# Mutating a minibinder against NusG

NusG is a bacterial transcription termination and antitermination protein. The site considered here lies near its C-terminus, where strands and loops present both hydrophobic and charged side chains.

Target sequence: MAHRWYIVHTYSGFEEKVKKALEERIKQFGKEEFFSEILVPTEKVIEIVKGEKRTTSRRFYPGYILVKMELNDETWHLVRNTPKVTGFVGGQKPIPLPEEEAQKIIDRVREGAVKPRPKYQFEPGDRVRVIEGPFANFHGVVDEVKPEKGKVRVLVSIFGRETPVELEFSHITKI

Starting binder, 72 residues: SSSYFRISQESARDIIEGMQELLRQMLRERGGELSPEFYDLRFRVRSILRSKEPISNDVLSEAIRIFRRFEQ

Predicted complex (target, then binder):
């Protein structure tokens, strides 16, 4: 009932390991009644790799996890002493995340799991450089985006001319 | 598959025409014989532009690859 969301700082790249370690420690010390949820803020993204769509996870707050818990001396130390945890945001007086803000993060994680976001977000007018294929190292401007196919039409500057070429997202980069 | 691109025939011809103009400029600026590969590329470019056959991606890619060796 007095469970609040707290932000816990970890070493970047260790968020899932910390979550697992904390879950094990909660069970080990019999403190399950004080913890509701441990959340690693990630979202599913769609990326195009070699012309194929793949769903991957991206952390959108690297080095942080969210813990819904009752804060007291025992639970504070249990979390703080978890390997690769550096501390609570707010230090000795942890600052609870307001419920509205916590809910926005939860919704983003859940929405991303159901409706993955595209990893590449190109818009008409973006300046790009081609990084693969026969047009590599030429520059251009995005003319049209076909996100459902992972294709983009680029006005490529080549041999003194601007020429429309349809390329894959993975073959260009913003400049 | 990893080198996929799509280009209209008009755009492919525009690229080859631009290449032809640059090759002519290289010949003027150097004032003499270039490598046999240079003259082979000039012949290939001329043949492509005179042909009614569609310019394949392979043909276009190869022409660009060869041309870039002379651009250095």
């Amino acid at each position: 009932m007095a469970h609040r969301w707290y932000i816990v700082h970890t070493y970047s790249g260790f968020e899932e390991k910390v979550k697992k370690a904390l879950e094990e420690r909660i069970k080990q010390f019999g403190k399950e009644e004080f913890f509701s949820e441990i959340l690693v803020p990630t979202e599913k993204v769609i990326e195009i790799v070699k012309g194929e769509k793949r769903t991957t996870s991206r952390r959108f707050y690297p080095g942080y996890i969210l813990v819904k818990m009752e804060l007291n001396d025992e639970t504070w130390h249990l979390v703080r002493n978890t390997p690769k945890v550096t501390g609570f945001v707010g230090g000795q007086k942890p600052i609870p995340l307001p419920e509205e803000e916590a809910q926005k993060i939860i919704d983003r994680v859940r929405e991303g799991a159901v409706k993955p976001r595209p990893k590449y977000q190109f818009e008409p007018g973006d300046r790009v450089r081609v990084i693969e294929g026969p047009f590599a190292n030429f520059h251009g401007v995005v003319d049209e985006v076909k996100p459902e196919k992972g294709k983009v039409r680029v006005l490529v500057s080549i041999f003194g001319r601007e020429t429309p070429v349809e390329l894959e997202f993975s073959h260009i980069t913003k400049i | 598959s990893s080198s996929y691109f799509r280009i209209s025939q008009e755009s492919a011809r525009d690229i080859i025409e631009g290449m032809q103009e640059l090759l002519r400029q290289m010949l003027r600026e150097r004032g003499g014989e270039l490598s046999p590969e240079f003259y082979d590329l000039r012949f290939r470019v001329r043949s492509i532009l005179r042909s009614k056959e569609p310019i394949s991606n392979d043909v276009l890619s190869e022409a660009i690859r060869i041309f870039r060796r002379f651009e250095q």

All structures and binding changes here come from computation, and none has been observed experimentally. Each design is compared with the parent sequence, meaning the best one so far. Mutations always refer to the binder.

## Y4G and R68K

What do glycine in the N-terminal loop and lysine in helix 3 do?

Prediction: The design is a better predicted binder and becomes the parent sequence. Y4 rests against target K151 and E168, whereas G4 only grazes that area. Like the arginine, K68 lies against target F138 and hydrogen-bonds to the A136 backbone, but it also reaches the P134 backbone. Lysine's amino group may suit these carbonyls, though either mutation could explain the gain.

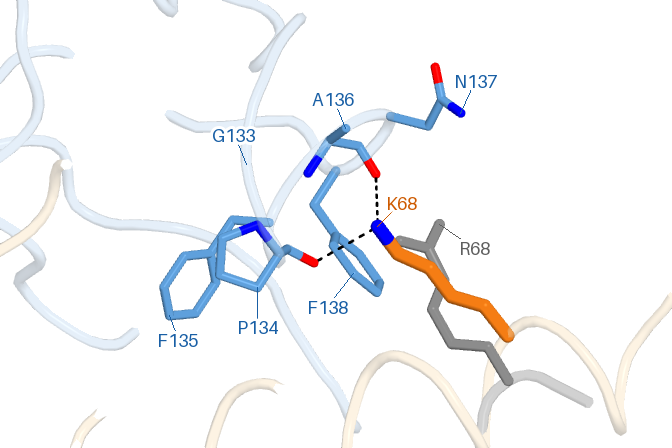
R68K beside target P134, A136 and F138, with the old side chain gray, the new one orange and target residues blue. Here and below, any dashes link polar atoms that lie close in one sampled model; the text follows the consensus of the predictions, so the two can differ.

## L22M and L60Y

How do methionine in helix 1 and tyrosine in helix 3 fare?

Prediction: They are predicted to weaken binding greatly, so the parent stays. L22 normally meets target F159, and L60 brushes F135. The variant has no reliable placement on the target; a flexible methionine or bulky tyrosine might disturb the hydrophobic packing.

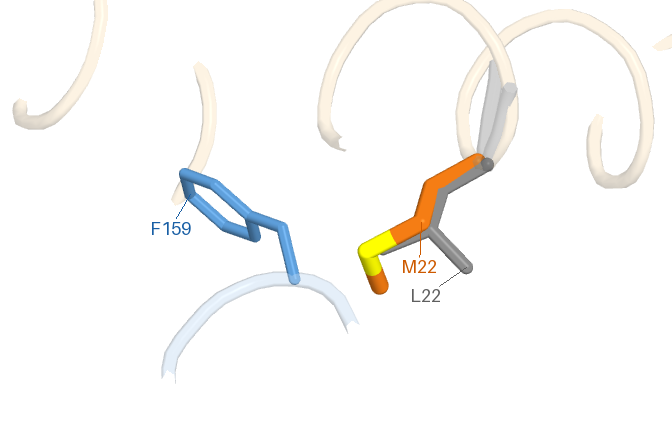
L22M overlaid on the parent pose near target F159.

## K52P and I64V

What follows from a loop proline and a valine in helix 3?

Prediction: This is a poorer predicted binder and is set aside. Position 52 has no consistent target contact either way. I64 nestles against target F135, I158 and F159, while valine, one carbon smaller, only skims P134, F135 and F138. It probably underfills this hydrophobic patch.

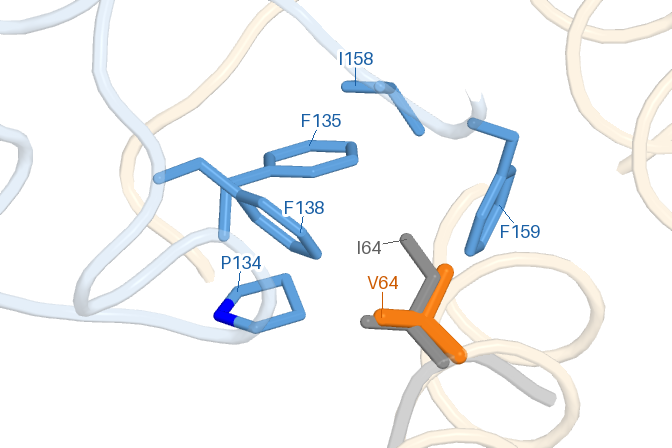
I64V among target P134, F135, F138, I158 and F159.

## R6Y and S11E

What happens with tyrosine in the N-terminal loop and glutamate in helix 1?

Prediction: The result is a much poorer predicted binder, and it is dropped. R6 pairs with target E166 through both backbone hydrogen bonding and a salt bridge, while S11 lightly touches T163 and P164. No trustworthy complex emerges. Tyrosine cannot form the salt bridge, and the added negative charge may also matter.

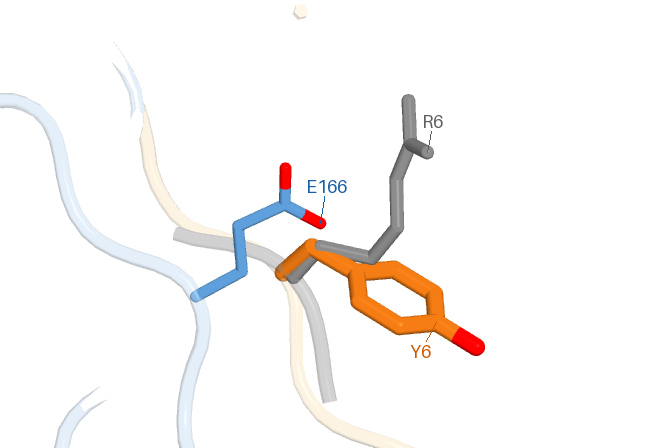
R6Y overlaid on the parent pose beside target E166.

## F5N and R6F

How does the N-terminal loop respond to asparagine and phenylalanine?

Prediction: Binding is predicted to weaken sharply, and the parent is retained. F5 covers target P134, F135 and V165, a nonpolar surface ill suited to asparagine. R6F removes the charge facing target E166. Either loss could explain why the binder's position becomes uncertain.

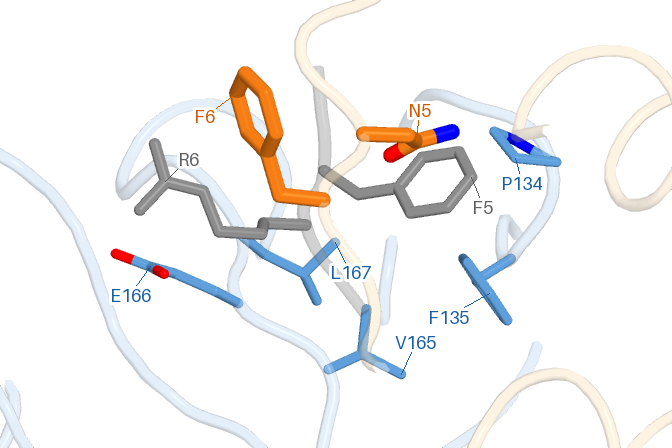
F5N and R6F overlaid on the parent pose near target P134, F135, V165 and E166.

## E17W and K68F

What is the effect of new aromatic rings in helices 1 and 3?

Prediction: They give a far poorer predicted binder and are discarded. In the parent, E17 forms a salt bridge with target R161, and K68 hydrogen-bonds to the P134 and A136 backbone. Tryptophan lacks the charge and phenylalanine lacks the donor group, which may be why no dependable pose appears.

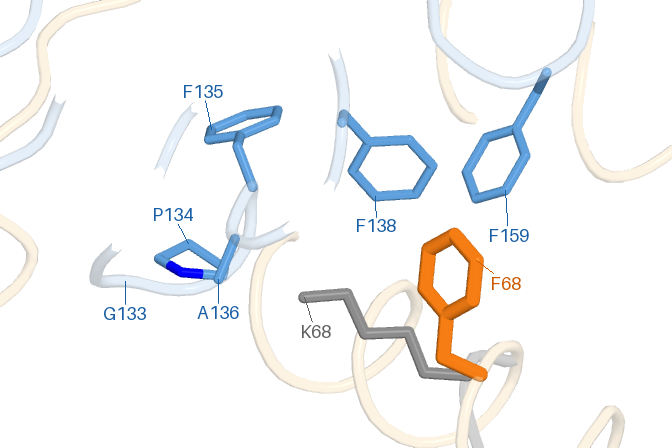
K68F overlaid on the parent pose near target P134, A136 and F138.

## P36A and F67A

What do alanines in helices 2 and 3 change?

Prediction: The pair is predicted to strengthen binding, making this the new parent sequence. Position 36 has no lasting target contact before or after. A67 still touches target F159, which now also meets binder E71. Removing the ring may let helix 3 settle around F159, although replacing proline could also help helix 2.

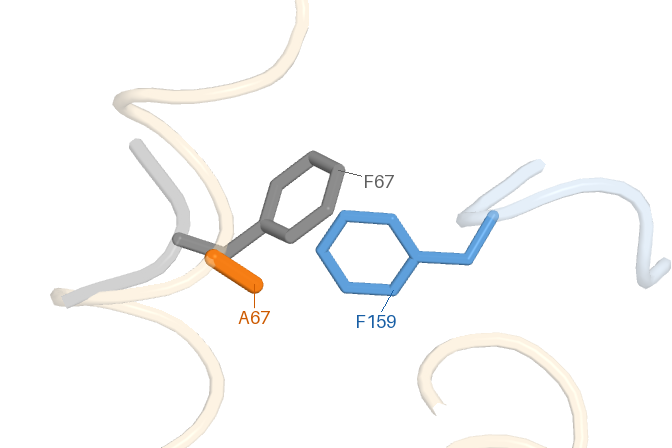
F67A next to target F159.

## I7M and E17D

How do methionine in the N-terminal loop and aspartate in helix 1 compare?

Prediction: They make a poorer predicted binder, leaving the parent in place. M7 keeps isoleucine's contact with target V165 and adds F135. However, D17 hardly reaches target R161, and binder R6 stops packing against target E166. Aspartate retains the charge but appears too short for the salt bridge.

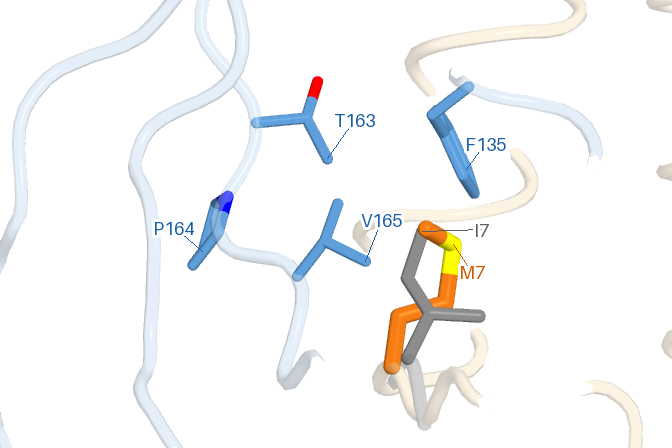
I7M near target F135, T163 and V165.

## G18W and L60K

What comes of tryptophan in helix 1 and lysine in helix 3?

Prediction: A large weakening of binding is predicted, so neither is kept. G18 sits close to target F159 and R161, and L60 is at the edge of F135. The variant cannot be placed with confidence. Tryptophan may crowd the target loop, while lysine puts charge in a nonpolar setting.

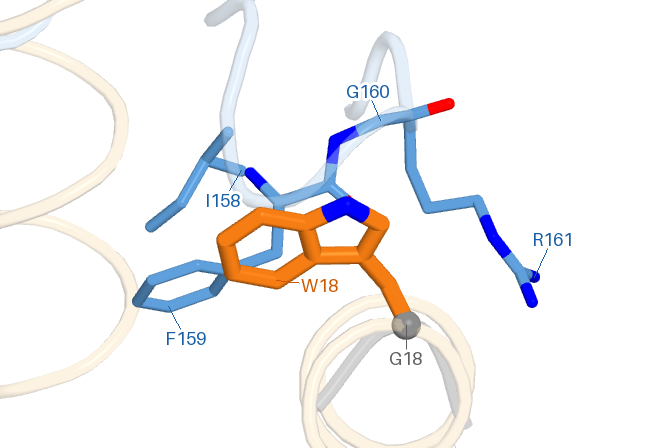
G18W overlaid on the parent pose beside target F159 and R161.

## D14E and I64F

What happens with glutamate in helix 1 and phenylalanine in helix 3?

Prediction: This design is a much poorer predicted binder and is not adopted. D14 lies against target R161 and forms a salt bridge with it, while I64 fits against F135, I158 and F159. The variant's pose is unreliable. Glutamate preserves the charge, so extra length at 14 or bulk at 64 may be responsible.

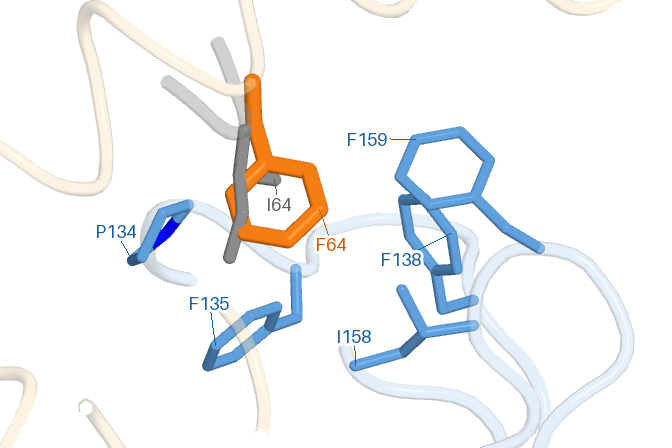
I64F among target F135, I158 and F159.

## M19I and R65Y

What do isoleucine in helix 1 and tyrosine in helix 3 bring?

Prediction: Together they yield a better predicted binder, the new parent sequence. I19 maintains methionine's contact with target F159. R65 has no steady partner, but Y65 lies against target G133 and P134, plausibly helping because flat rings pack well on glycine and proline. Binder E17 also gains a backbone hydrogen bond with target R161, while R6 loses its packing on target E166 and I15 on target F159. Neither mutation can take sole credit.

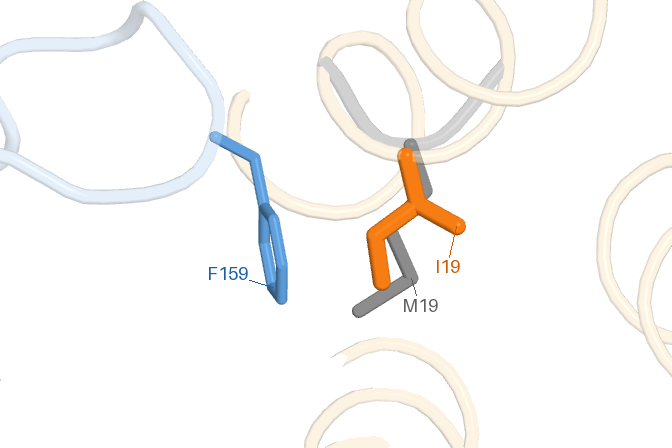
M19I beside target F159, with the earlier binder overlaid on the new pose.

## F5Y and I64V

How does tyrosine in the N-terminal loop combine with valine in helix 3?

Prediction: The combination is predicted to weaken binding, and the parent stands. Y5 keeps phenylalanine's contacts with target P134, F135 and V165. V64 retains P134, F135 and F159 but loses I158, again suggesting underfilling. The backbone hydrogen bond between binder E17 and target R161 also disappears.

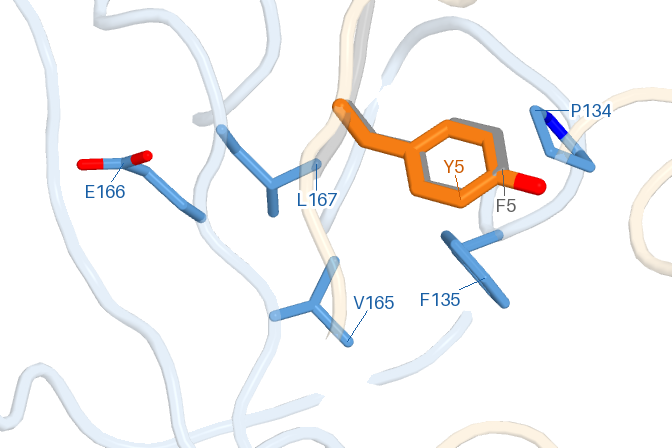
F5Y near target P134, F135 and V165.

## Q20R and I64V

What if the same valine accompanies arginine in helix 1?

Prediction: It is again a poorer predicted binder and is passed over. Position 20 has no stable target contact, and V64 again misses target I158. Binder R6 regains packing on target E166, but target R161 loses its packing with D14 and backbone hydrogen bond with E17. The recurring decline with different partners implicates valine.

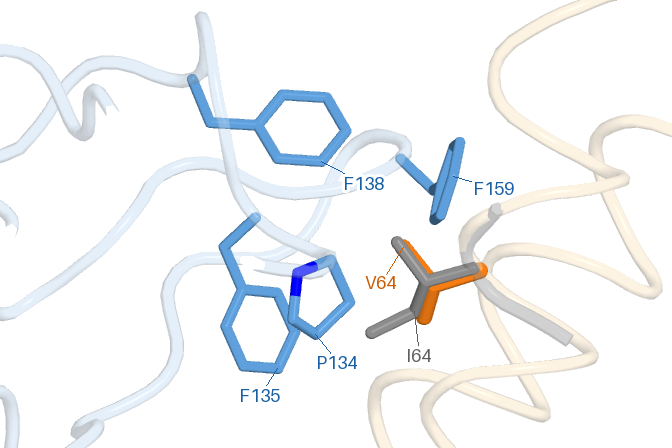
I64V near target P134, F135 and F159, with the earlier binder overlaid on the new pose.

## D14Q and I64F

How does glutamine in helix 1 pair with phenylalanine in helix 3?

Prediction: These mutations are predicted to weaken binding substantially and are not carried forward. The binder moves to another surface: Q14 grazes target I95, while F64 meets target I7, Y61 and Y64, with a backbone hydrogen bond to the last. Losing the salt bridge to target R161, overfilling the original hydrophobic patch, or both could drive the move.

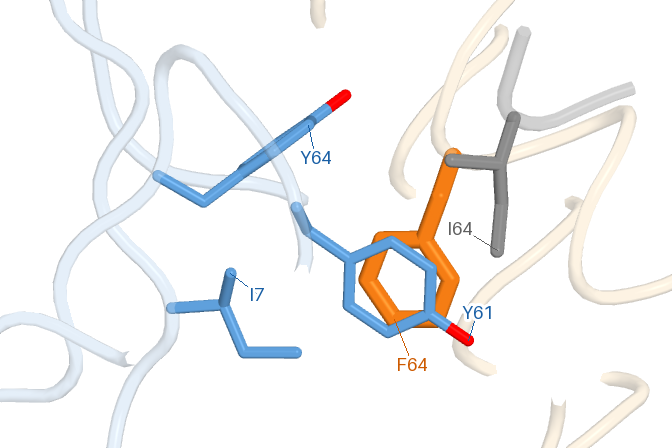
I64F near target I7, Y61 and Y64, with the earlier binder overlaid on the new pose.

## L60F and E71A

What do phenylalanine and alanine do within helix 3?

Prediction: The outcome is a far poorer predicted binder, so the parent remains. F60 engages target F135 more fully than leucine, and A71 still touches F159. Binder R6 and I7 gain packing on target E166 and T163, respectively. Yet binder I15 loses target F135, and D14 loses both its packing and salt bridge with target R161. The new ring may displace helix 1.

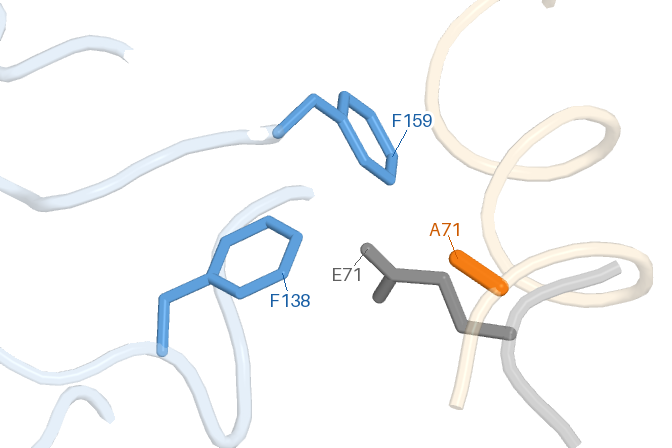
E71A near target F138 and F159.

## F5P and A67I

What results from proline in the N-terminal loop and isoleucine in helix 3?

Prediction: Binding is predicted to weaken considerably, and both are left out. No credible pose is found. Proline removes the ring covering target P134, F135 and V165, and may distort the backbone beside binder R6. Isoleucine replaces the alanine facing target F159, but its separate effect is unknown.

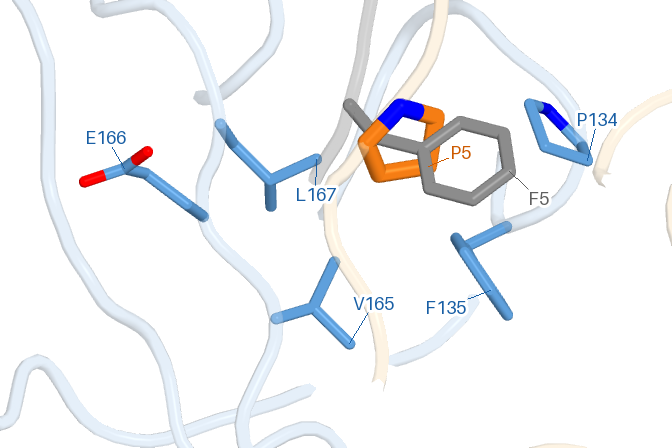
F5P near target P134, F135, V165 and E166.

## The resulting design

The best design carries Y4G, M19I, P36A, R65Y, F67A and R68K. It is a far better predicted binder than the start, with a confidently modelled interface.

Final sequence: SSSGFRISQESARDIIEGIQELLRQMLRERGGELSAEFYDLRFRVRSILRSKEPISNDVLSEAIYIAKRFEQ

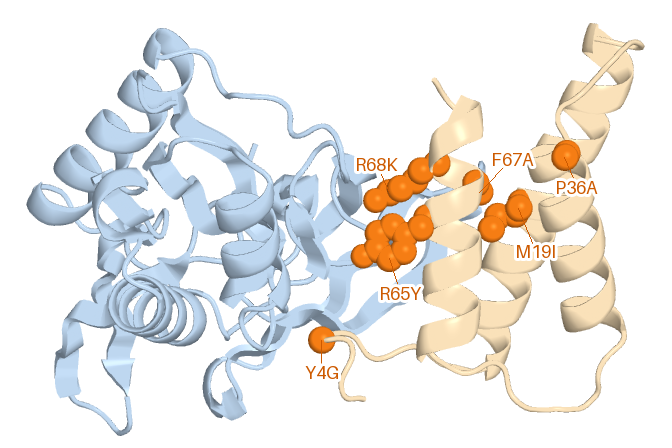
The final complex, with the target pale blue, the binder pale orange and changed side chains as orange spheres.

## What NusG wants from a binder

The predictions favor closely fitted hydrophobic side chains across target P134, F135, I158, F159 and V165. Binder F5, I7, I15 and I64 cover much of this surface, while I19, L22, A67 and E71 surround target F159. Position 64 appears to need isoleucine's size, and a tyrosine at 65 extends coverage to target G133.

Around that patch, the predictions favor matched polar partners: binder R6 for target E166, acidic D14 and E17 for target R161, and K68 for the target backbone at P134 and A136.

They argue against valine or phenylalanine at 64, losing the ring at 5, removing those polar partners, shortening E17, adding bulk at 18, and aromatic or charged residues at 60. Because every mutation comes paired with another, these individual preferences remain inferences.